# Designing a minibinder against a DUF3168 domain-containing protein

The target is a DUF3168 domain-containing protein from Bacillota.

Target sequence: MTLKEIRDWLKPKVPGIGNAYIGRTDPAKEKSICVYGRASSPDTIAVGGLANTSTATKGISILVQWSKDPDAAEVKAKSIYDIFKGTHAVINGTECFFNMLNNEPVPVGINDKDIYEYVIDLNIVYKRG

Starting binder sequence: SHYIYEALRAEGFTEDEISNALNFVEFMMEGGEPLSEADVELMVSQLAQNQGEEQRERIRRLVRRIAALLSQ

The two are predicted to dock like this:
């Protein structure tokens, strides 16, 4: 499962989105998200009893770079978080479960173009296909 | 599945705990196979990530209880 497949699945589910980036963002662009790879859970390493599951885990972070208005930024970050929370989906033909690592989006401050930013950390558990 | 929620709420699990775990167990059991011990431990490691032994045991009980209810 690739970051491109995840970004392409996510983009149409975010109302009002401008840009959906991978690995790098334009800090001046409002209404943007960026998908980053993140190290997966250490308990998914293939040794012993966990090694032979038919599932794999991919760690990702979603940067939400939405608005210069702090309230609009928070509301949008929560709505994007809720796309994932406690659900499963099919991404490019692969069945996935989303394991949220935080109970809500994490505020990470304001960028150098005055846009409020949030990070959503999750693990994607998917069927090896 | 409302009957599963009702039973688990009566055992003291929160709605969020039940919803997350139920979706995960359903995902793991889609092939119709019972959960292996490795499957249970994978789910506990994901659902109780960054949690202590008490919470991990609570989630293990929840996952096993859901799997039992879905197998009826």
């Amino acid at each position: 499962m690739t970051l491109k497949e995840i970004r392409d699945w996510l983009k149409p589910k975010v109302p009002g989105i401008g840009n959906a980036y991978i690995g790098r963002t334009d800090p001046a662009k409002e209404k943007s998200i960026c998908v980053y790879g993140r190290a997966s859970s250490p308990d998914t390493i293939a040794v012993g009893g966990l090694a032979n599951t038919s599932t794999a885990t991919k760690g990702i972070s979603i940067l939400v770079q939405w608005s210069k208005d702090p309230d609009a930024a928070e509301v949008k970050a929560k709505s994007i978080y809720d796309i994932f929370k406690g659900t499963h989906a099919v991404i490019n033909g692969t069945e996935c479960f989303f394991n949220m690592l935080n109970n809500e989006p994490v505020p990470v401050g304001i960028n150098d173009k005055d846009i409020y930013e949030y990070v959503i950390d999750l693990n994607i558990v998917y069927k090896r296909g | 599945s409302h009957y599963i929620y009702e039973a688990l709420r009566a055992e003291g699990f929160t709605e969020d705990e039940i919803s997350n775990a139920l979706n995960f167990v359903e995902f793991m059991m889609e092939g119709g196979e019972p959960l292996s011990e490795a499957d249970v431990e994978l789910m506990v490691s994901q659902l109780a990530q960054n949690q202590g032994e008490e919470q991990r045991e609570r989630i293990r009980r929840l996952v096993r209880r859901i799997a039992a209810l879905l197998s009826q």

Every structure and every effect on binding described here is a computer prediction, not a measurement.

## Round 1: A68->R

The starting design is the first template, the design against which a change is judged. Its A68 sits in helix 4 and has no stable contact with the target. What happens when this small side chain becomes a long, positively charged arginine?

Predicted binding is essentially unchanged, and the template keeps its alanine. R68 finds no lasting partner on the target either, so the added charge probably has little to act on.

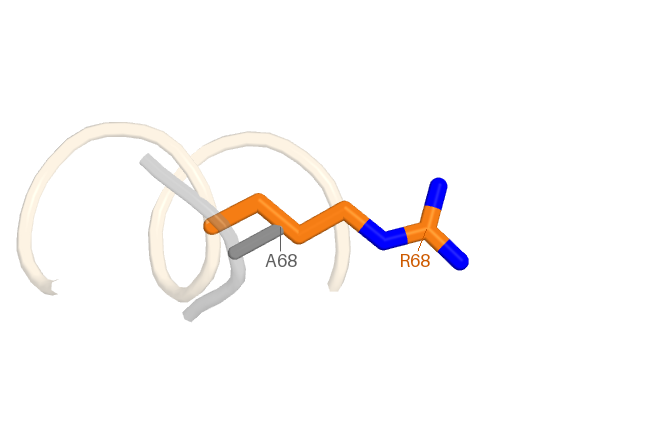
The A68->R change, with no target residue near enough to draw; close-ups show the old side chain in gray, the new one in orange and target residues in blue. Here and below, any dashes link polar atoms that lie close in one sampled model; some don't hold up in repeat predictions, and the text doesn't count them.

## Round 2: F27->L

The binder's F27, in helix 2, lies against the target's E95, C96, F97, V125, Y126 and K127, and forms a backbone hydrogen bond with K127. How does leucine, also hydrophobic but smaller and without a ring, fare in its place?

Predicted binding is weaker, so F27 stays. The variant cannot be placed on the target with confidence, which leaves no new contacts to examine. A plausible reading is that this stretch of target strands suits a broad, flat ring better than a branched chain.

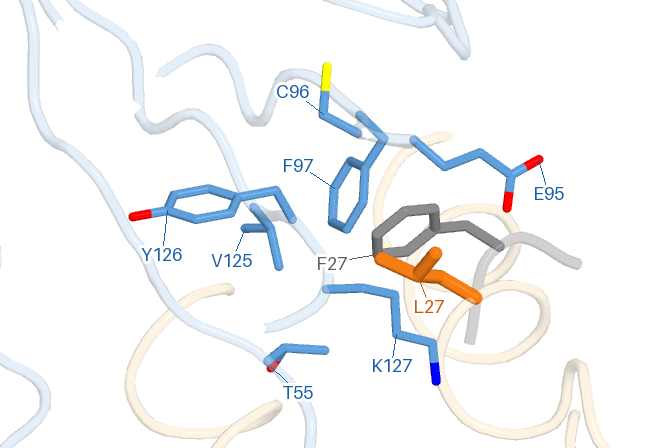
The F27->L change, with target residues T55, E95, C96, F97, V125, Y126 and K127.

## Round 3: N20->V

Further back along helix 2, the binder's N20 only grazes the target's K85, G86 and F97. What comes of exchanging its polar amide for a compact, nonpolar valine?

Predicted binding is stronger, and the V20 design becomes the template. The valine rests against the target's G86. Glycine has no side chain, so its backbone is open to a close approach. Valine probably covers that surface without burying an amide that has no hydrogen-bond partner.

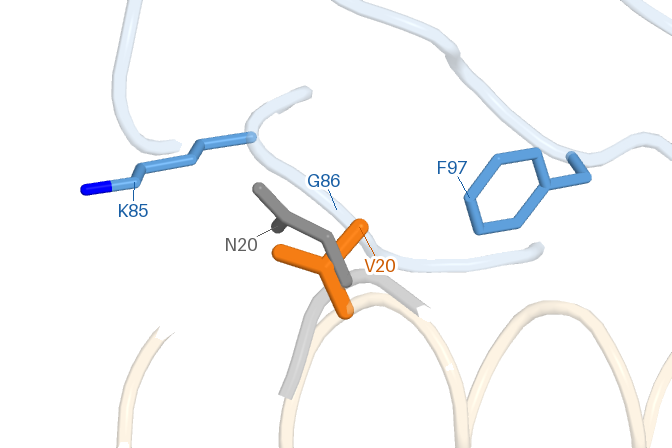
The N20->V change, with target residues K85, G86 and F97.

## Round 4: Q55->E

The binder's Q55, in helix 4, makes no lasting contact with the target. Glutamate has almost the same shape but carries a negative charge. Does that difference register?

The change leaves predicted binding about where it was, and it is not kept. E55 stays clear of the target too, which likely explains why its charge matters so little.

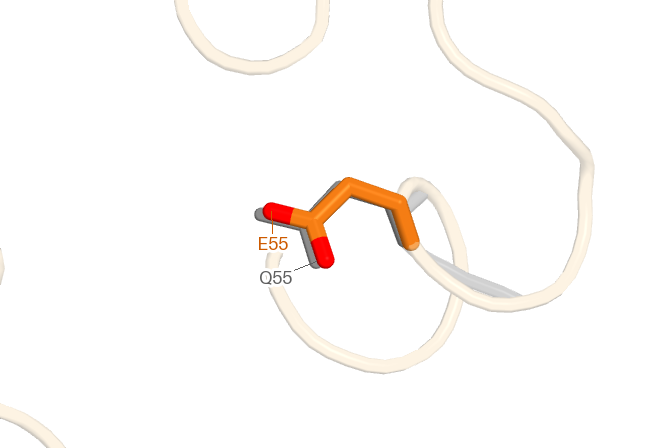
The Q55->E change, with no target residue close enough to draw.

## Round 5: L42->V

In helix 3, the binder's L42 brushes the target's N52, T55, T57 and V125 without settling against any of them. Valine is shorter by one carbon and branches nearer the backbone. What does the trim do?

It makes predicted binding stronger, and V42 joins V20 in the template. The valine nestles against T53 in a target loop, while the binder's F27 gains a contact with the target's T55. The shorter side chain may let the two surfaces seat more closely, with effects that reach beyond the changed position.

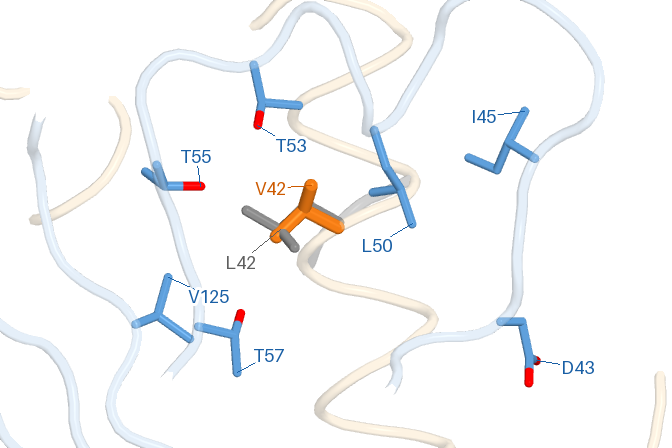
The L42->V change, with target residues including I45, T53, T55, T57 and V125.

## Round 6: D39->L

The binder's D39, near the start of helix 3, has only a glancing contact with the target's T53. How does the design respond to a hydrophobic leucine in place of this acid?

Predicted binding is much weaker, and the template retains D39. L39 has no steady contact with the target. The binder's Q46 gains a hydrogen bond to the target's T57, but F27 loses touch with the target's T55 and Y126, and V42 with T53.

The slight contact of D39 cannot account for so large an effect. Aspartate often stabilizes the first turn of a helix, so it may be helping to hold the binder in shape.

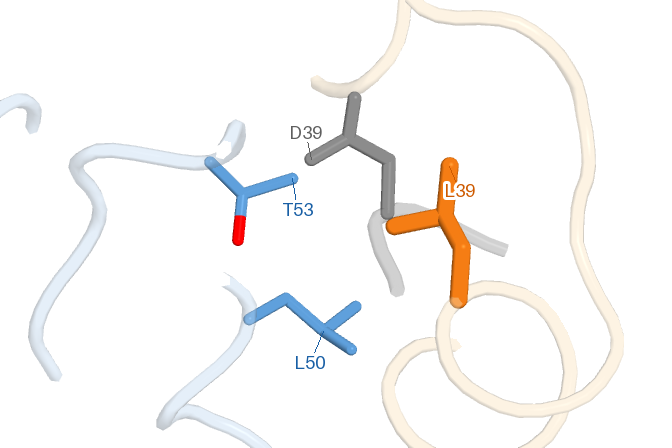
The D39->L change, with target residues L50 and T53.

## Round 7: L47->V

The binder's L47, also in helix 3, just reaches the target's N99. What follows when this leucine is shortened to valine?

Here predicted binding is much weaker, and L47 remains. No reliable bound arrangement emerges for the variant. The faint contact with N99 does not explain this, but leucine may fill space within the binder that keeps helix 3 in position. The same substitution can evidently have opposite effects at different places in one helix.

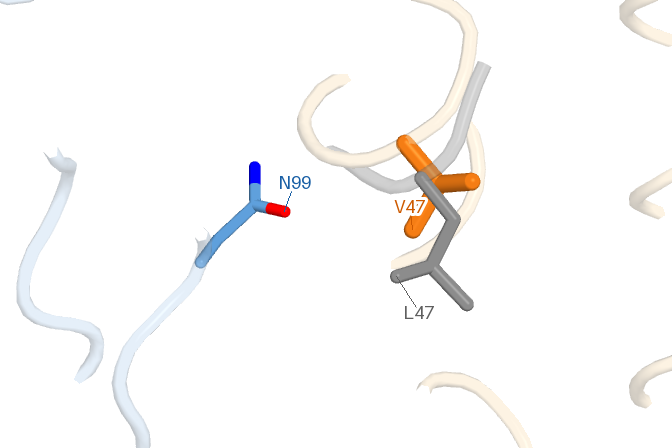
The L47->V change, with target residue N99.

## Round 8: E30->S

The binder's E30, in helix 2, sits close to the target's E95, bringing negative charges together. What is the effect of a small, neutral serine here?

The result is stronger predicted binding, and S30 enters the template alongside V20 and V42. The serine forms hydrogen bonds with the target's E95 and K127. Its hydroxyl can both donate and accept, which suits a spot shared by an acid and a base. Relief from repulsion and the new bonds probably both contribute.

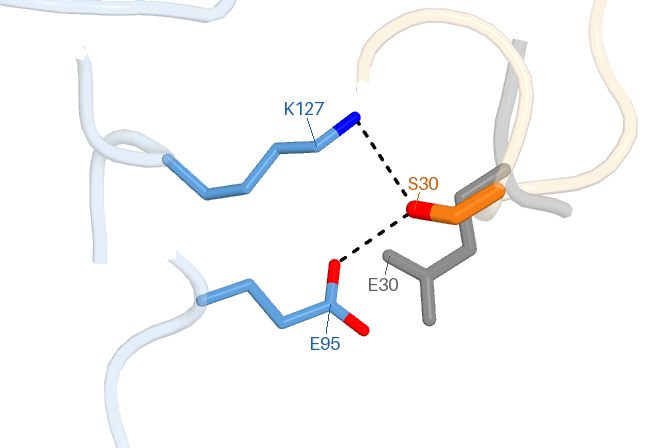
The E30->S change, with target residues E95 and K127.

## Round 9: S30->R

The binder's S30 now links the target's E95 and K127 through hydrogen bonds. How does a long, positively charged arginine compare?

With arginine, predicted binding is weaker, so the serine is kept. R30 does form a salt bridge with the target's E95, but the hydrogen bond to K127 is gone. Arginine is bulky, and it brings a positive charge to the neighborhood of that lysine. Since serine outperforms both glutamate and arginine, this site of mixed charge appears to prefer a small, neutral polar group.

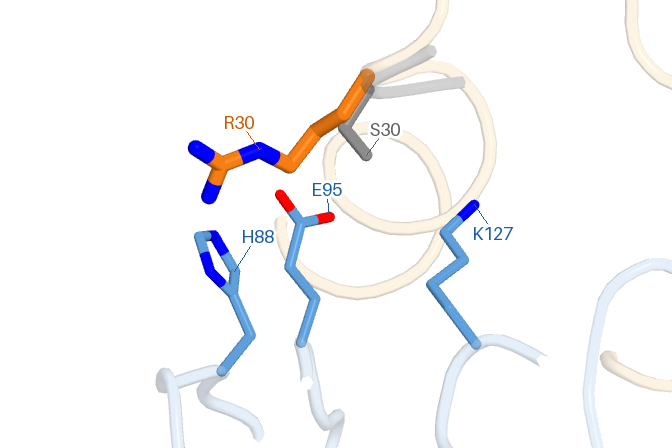
The S30->R change, with target residues H88, E95 and K127.

## Round 10: Q46->V

The binder's Q46, in helix 3, forms hydrogen bonds with the target's N99 and N123, including a backbone bond with N99. It also lies against both asparagines and the target's V125. What does a nonpolar valine do in this setting?

Predicted binding becomes much weaker, and the template holds on to Q46. The position of the variant on the target is too uncertain to read contacts from. Valine has neither the reach of glutamine nor its amide, so it presumably cannot pair with the target's asparagines.

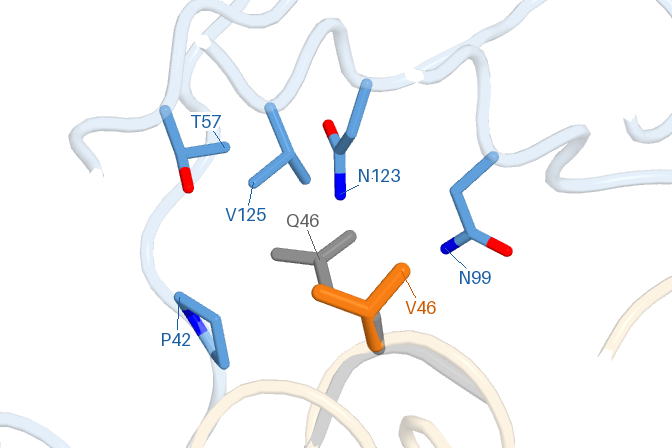
The Q46->V change, with the variant overlaid on the template's pose and target residues P42, T57, N99, N123 and V125 drawn.

## Round 11: V20->N

The binder's V20 rests against the target's G86. Asparagine was the original residue here, but V42 and S30 have since been added. How does it fare in this new company?

Predicted binding is weaker, and V20 stays. N20 merely skims the target's G86 and F97. This agrees with round 3 and suggests that the advantage of valine comes from its own fit against G86, whether or not the later changes are present.

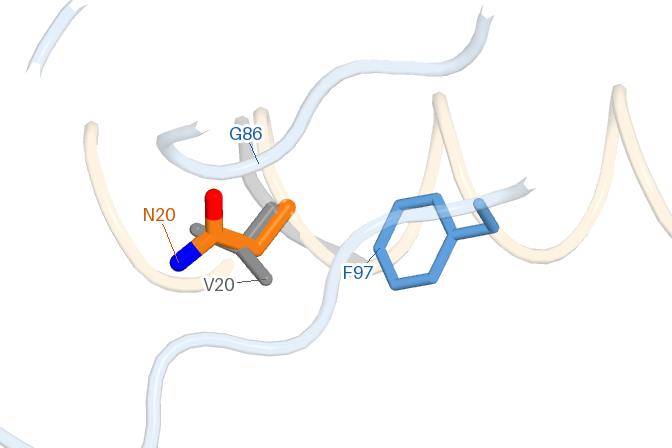
The V20->N change, with target residues G86 and F97.

## Round 12: L47->A

The binder's L47 has only its faint contact with the target's N99. Alanine is smaller than valine but far more at home in a helix. What happens with alanine at this position?

Much weaker binding is predicted, and the leucine is retained. A47 still grazes N99, and the differences appear elsewhere. The binder's N23 gains a contact with the target's H88, while V20, F24 and A38 lose theirs with the target's G86, V125 and N52, respectively.

Because alanine and valine both do poorly, helix preference alone is an unlikely explanation. The bulk of leucine probably supports the arrangement of helices that the binder presents to the target.

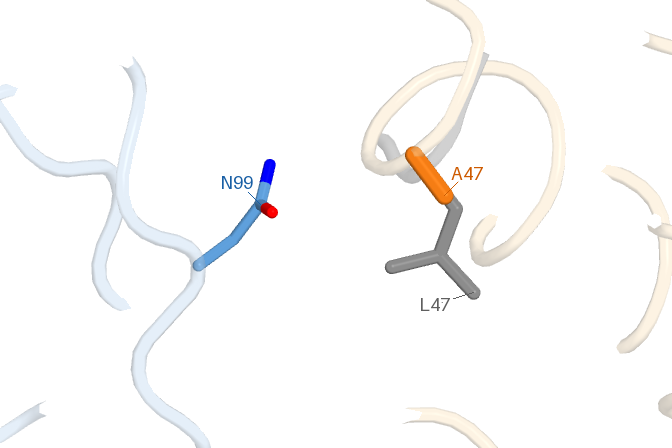
The L47->A change, with target residue N99.

## Round 13: F27->Y

In the current template, F27 lies against the target's T55, H88, E95, C96, F97, V125, Y126 and K127, and still has its backbone hydrogen bond with K127. Tyrosine keeps the ring and adds a hydroxyl at its tip. What difference does that one group make?

It leaves predicted binding much weaker, so F27 is kept. Y27 forms hydrogen bonds to the target's backbone at E95, V125 and K127, but no longer fits snugly against T55, V125 or Y126. The binder's M28 also loses a backbone hydrogen bond with the target's K127, and A38 and Q46 lose their packing against the target's N52 and N123, respectively.

The hydroxyl probably forces the ring to sit differently, and the new hydrogen bonds do not seem to repay the loss of fit.

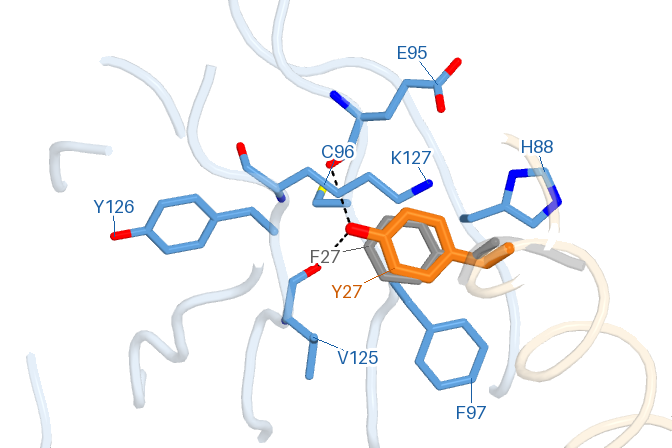
The F27->Y change, with target residues H88, E95, C96, F97, V125, Y126 and K127.

## Round 14: V20->Q

The binder's V20 covers the target's G86. Glutamine carries the same amide as asparagine on a longer, more flexible arm. How does that reach affect the design?

Predicted binding is weaker than with valine, which remains in the template. Q20 makes only light contact with the target's G86, F97 and N99. Neither amide finds a steady hydrogen bond here, which supports the idea that this patch prefers a compact nonpolar group.

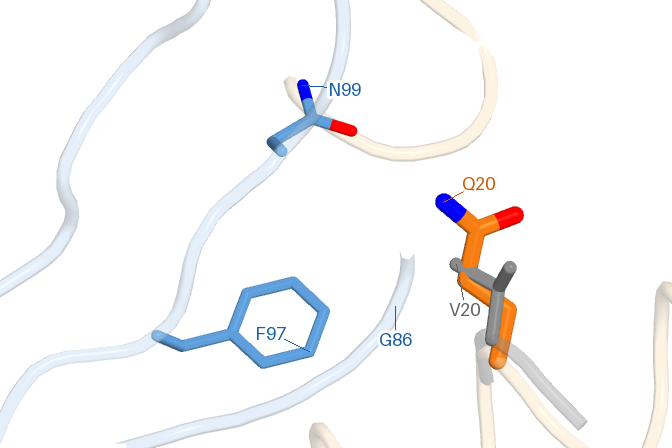
The V20->Q change, with target residues G86, F97 and N99.

## Round 15: S45->P

The binder's S45 sits in helix 3, next to Q46, and has no stable contact with the target. What does the rigid ring of proline do here?

The change gives weaker predicted binding and is set aside. The binder's P45 lightly touches the target's P42, while neighboring Q46 loses its close fit against the target's N99 and N123. Proline lacks the backbone NH used in helical hydrogen bonding, so it likely distorts the helix just where Q46 meets the target.

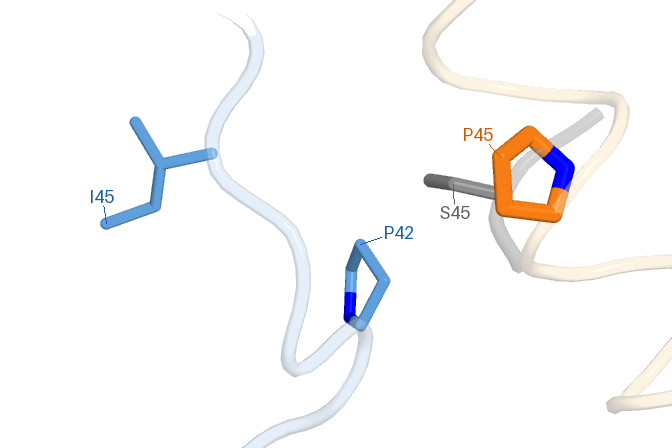
The S45->P change, with target residues P42 and I45.

## Round 16: R56->A

The binder's R56, in helix 4, forms a salt bridge with the target's D43 in the starting design, but has no steady target contact in the current template. What happens when it is cut back to alanine?

Predicted binding is about the same, and the template keeps R56. A56 makes no lasting contact either. Elsewhere, the binder's Q49 gains a hydrogen bond to the backbone of the target's M100, and A38 loses contact with the target's N52. The early salt bridge appears to be dispensable by this stage.

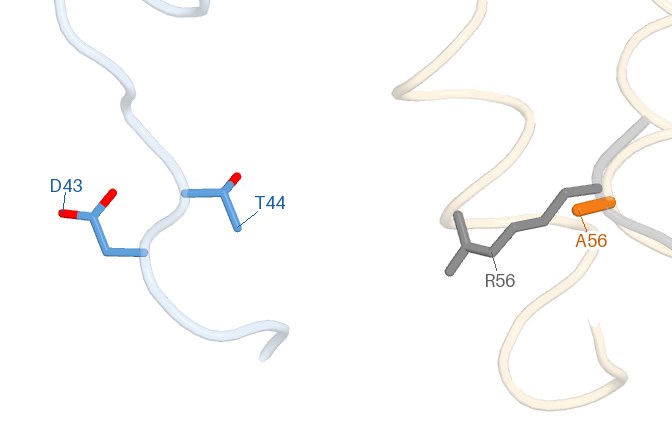
The R56->A change, with target residues D43 and T44.

## Round 17: F27->V

The binder's F27 spans the target's T55, H88, E95 to F97 and V125 to K127. Valine is nonpolar too, but much shorter. How does it fare on this surface?

Predicted binding is much weaker, and F27 stays. V27 still meets the target's H88, E95, C96 and F97, but no longer reaches T55 or V125 to K127, and the binder shifts on the target. The binder's V20 moves from the target's G86 to F97, and N23 gains contacts with H88 and F97. The binder's M28 and S30 lose their hydrogen bonds with the target's K127 and E95, respectively.

Taken with leucine and tyrosine, this suggests that the site needs the size and shape of a ring with no polar tip.

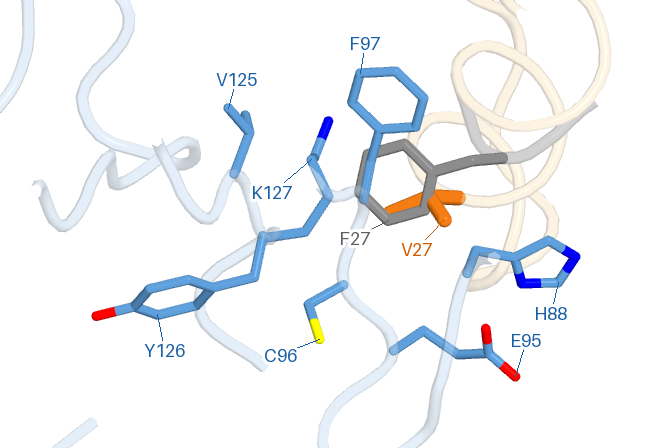
The F27->V change, with target residues H88, E95, C96, F97, V125, Y126 and K127.

## The final design and what the target favors

The best design overall is the template from round 8, which carries N20->V, L42->V and E30->S. Its predicted binding is much stronger than that of the starting design, and its interface is modelled with confidence.

Final binder sequence: SHYIYEALRAEGFTEDEISVALNFVEFMMSGGEPLSEADVEVMVSQLAQNQGEEQRERIRRLVRRIAALLSQ

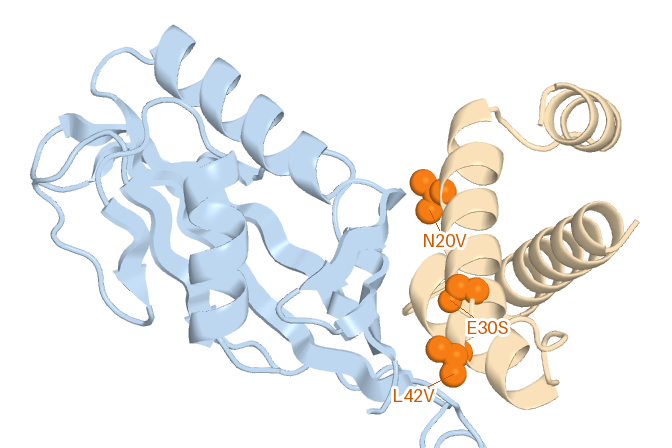
The whole final complex, with the target in pale blue, the binder in pale orange and the side chains that differ from the start as orange spheres.

The predictions favor an interface built on two binder residues. One is phenylalanine at position 27, lying across the target strands that carry E95 to F97 and V125 to K127. The other is glutamine at position 46, hydrogen bonded to the target's N99 and N123.

Around these, they favor compact side chains: valine at binder position 20 against the target's G86, valine at 42 against the target's I45 and T53, and serine at 30 between the target's E95 and K127. Other modelled contacts were never tested by a change. The binder's D16 forms a salt bridge with K85, N23 bonds to the backbone of G86, F24 lies against F97 and V125, M28 meets T55 and K127, and A38 rests against N52.

The predictions argue against smaller side chains or tyrosine at binder position 27, amides at 20, a long charged residue at 30, valine at 46 and proline at 45. They also favor keeping the binder's D39 and L47, which hardly contact the target but may hold the binding face in shape. The changes tried in helix 4, at positions 55, 56 and 68, make little difference to predicted binding.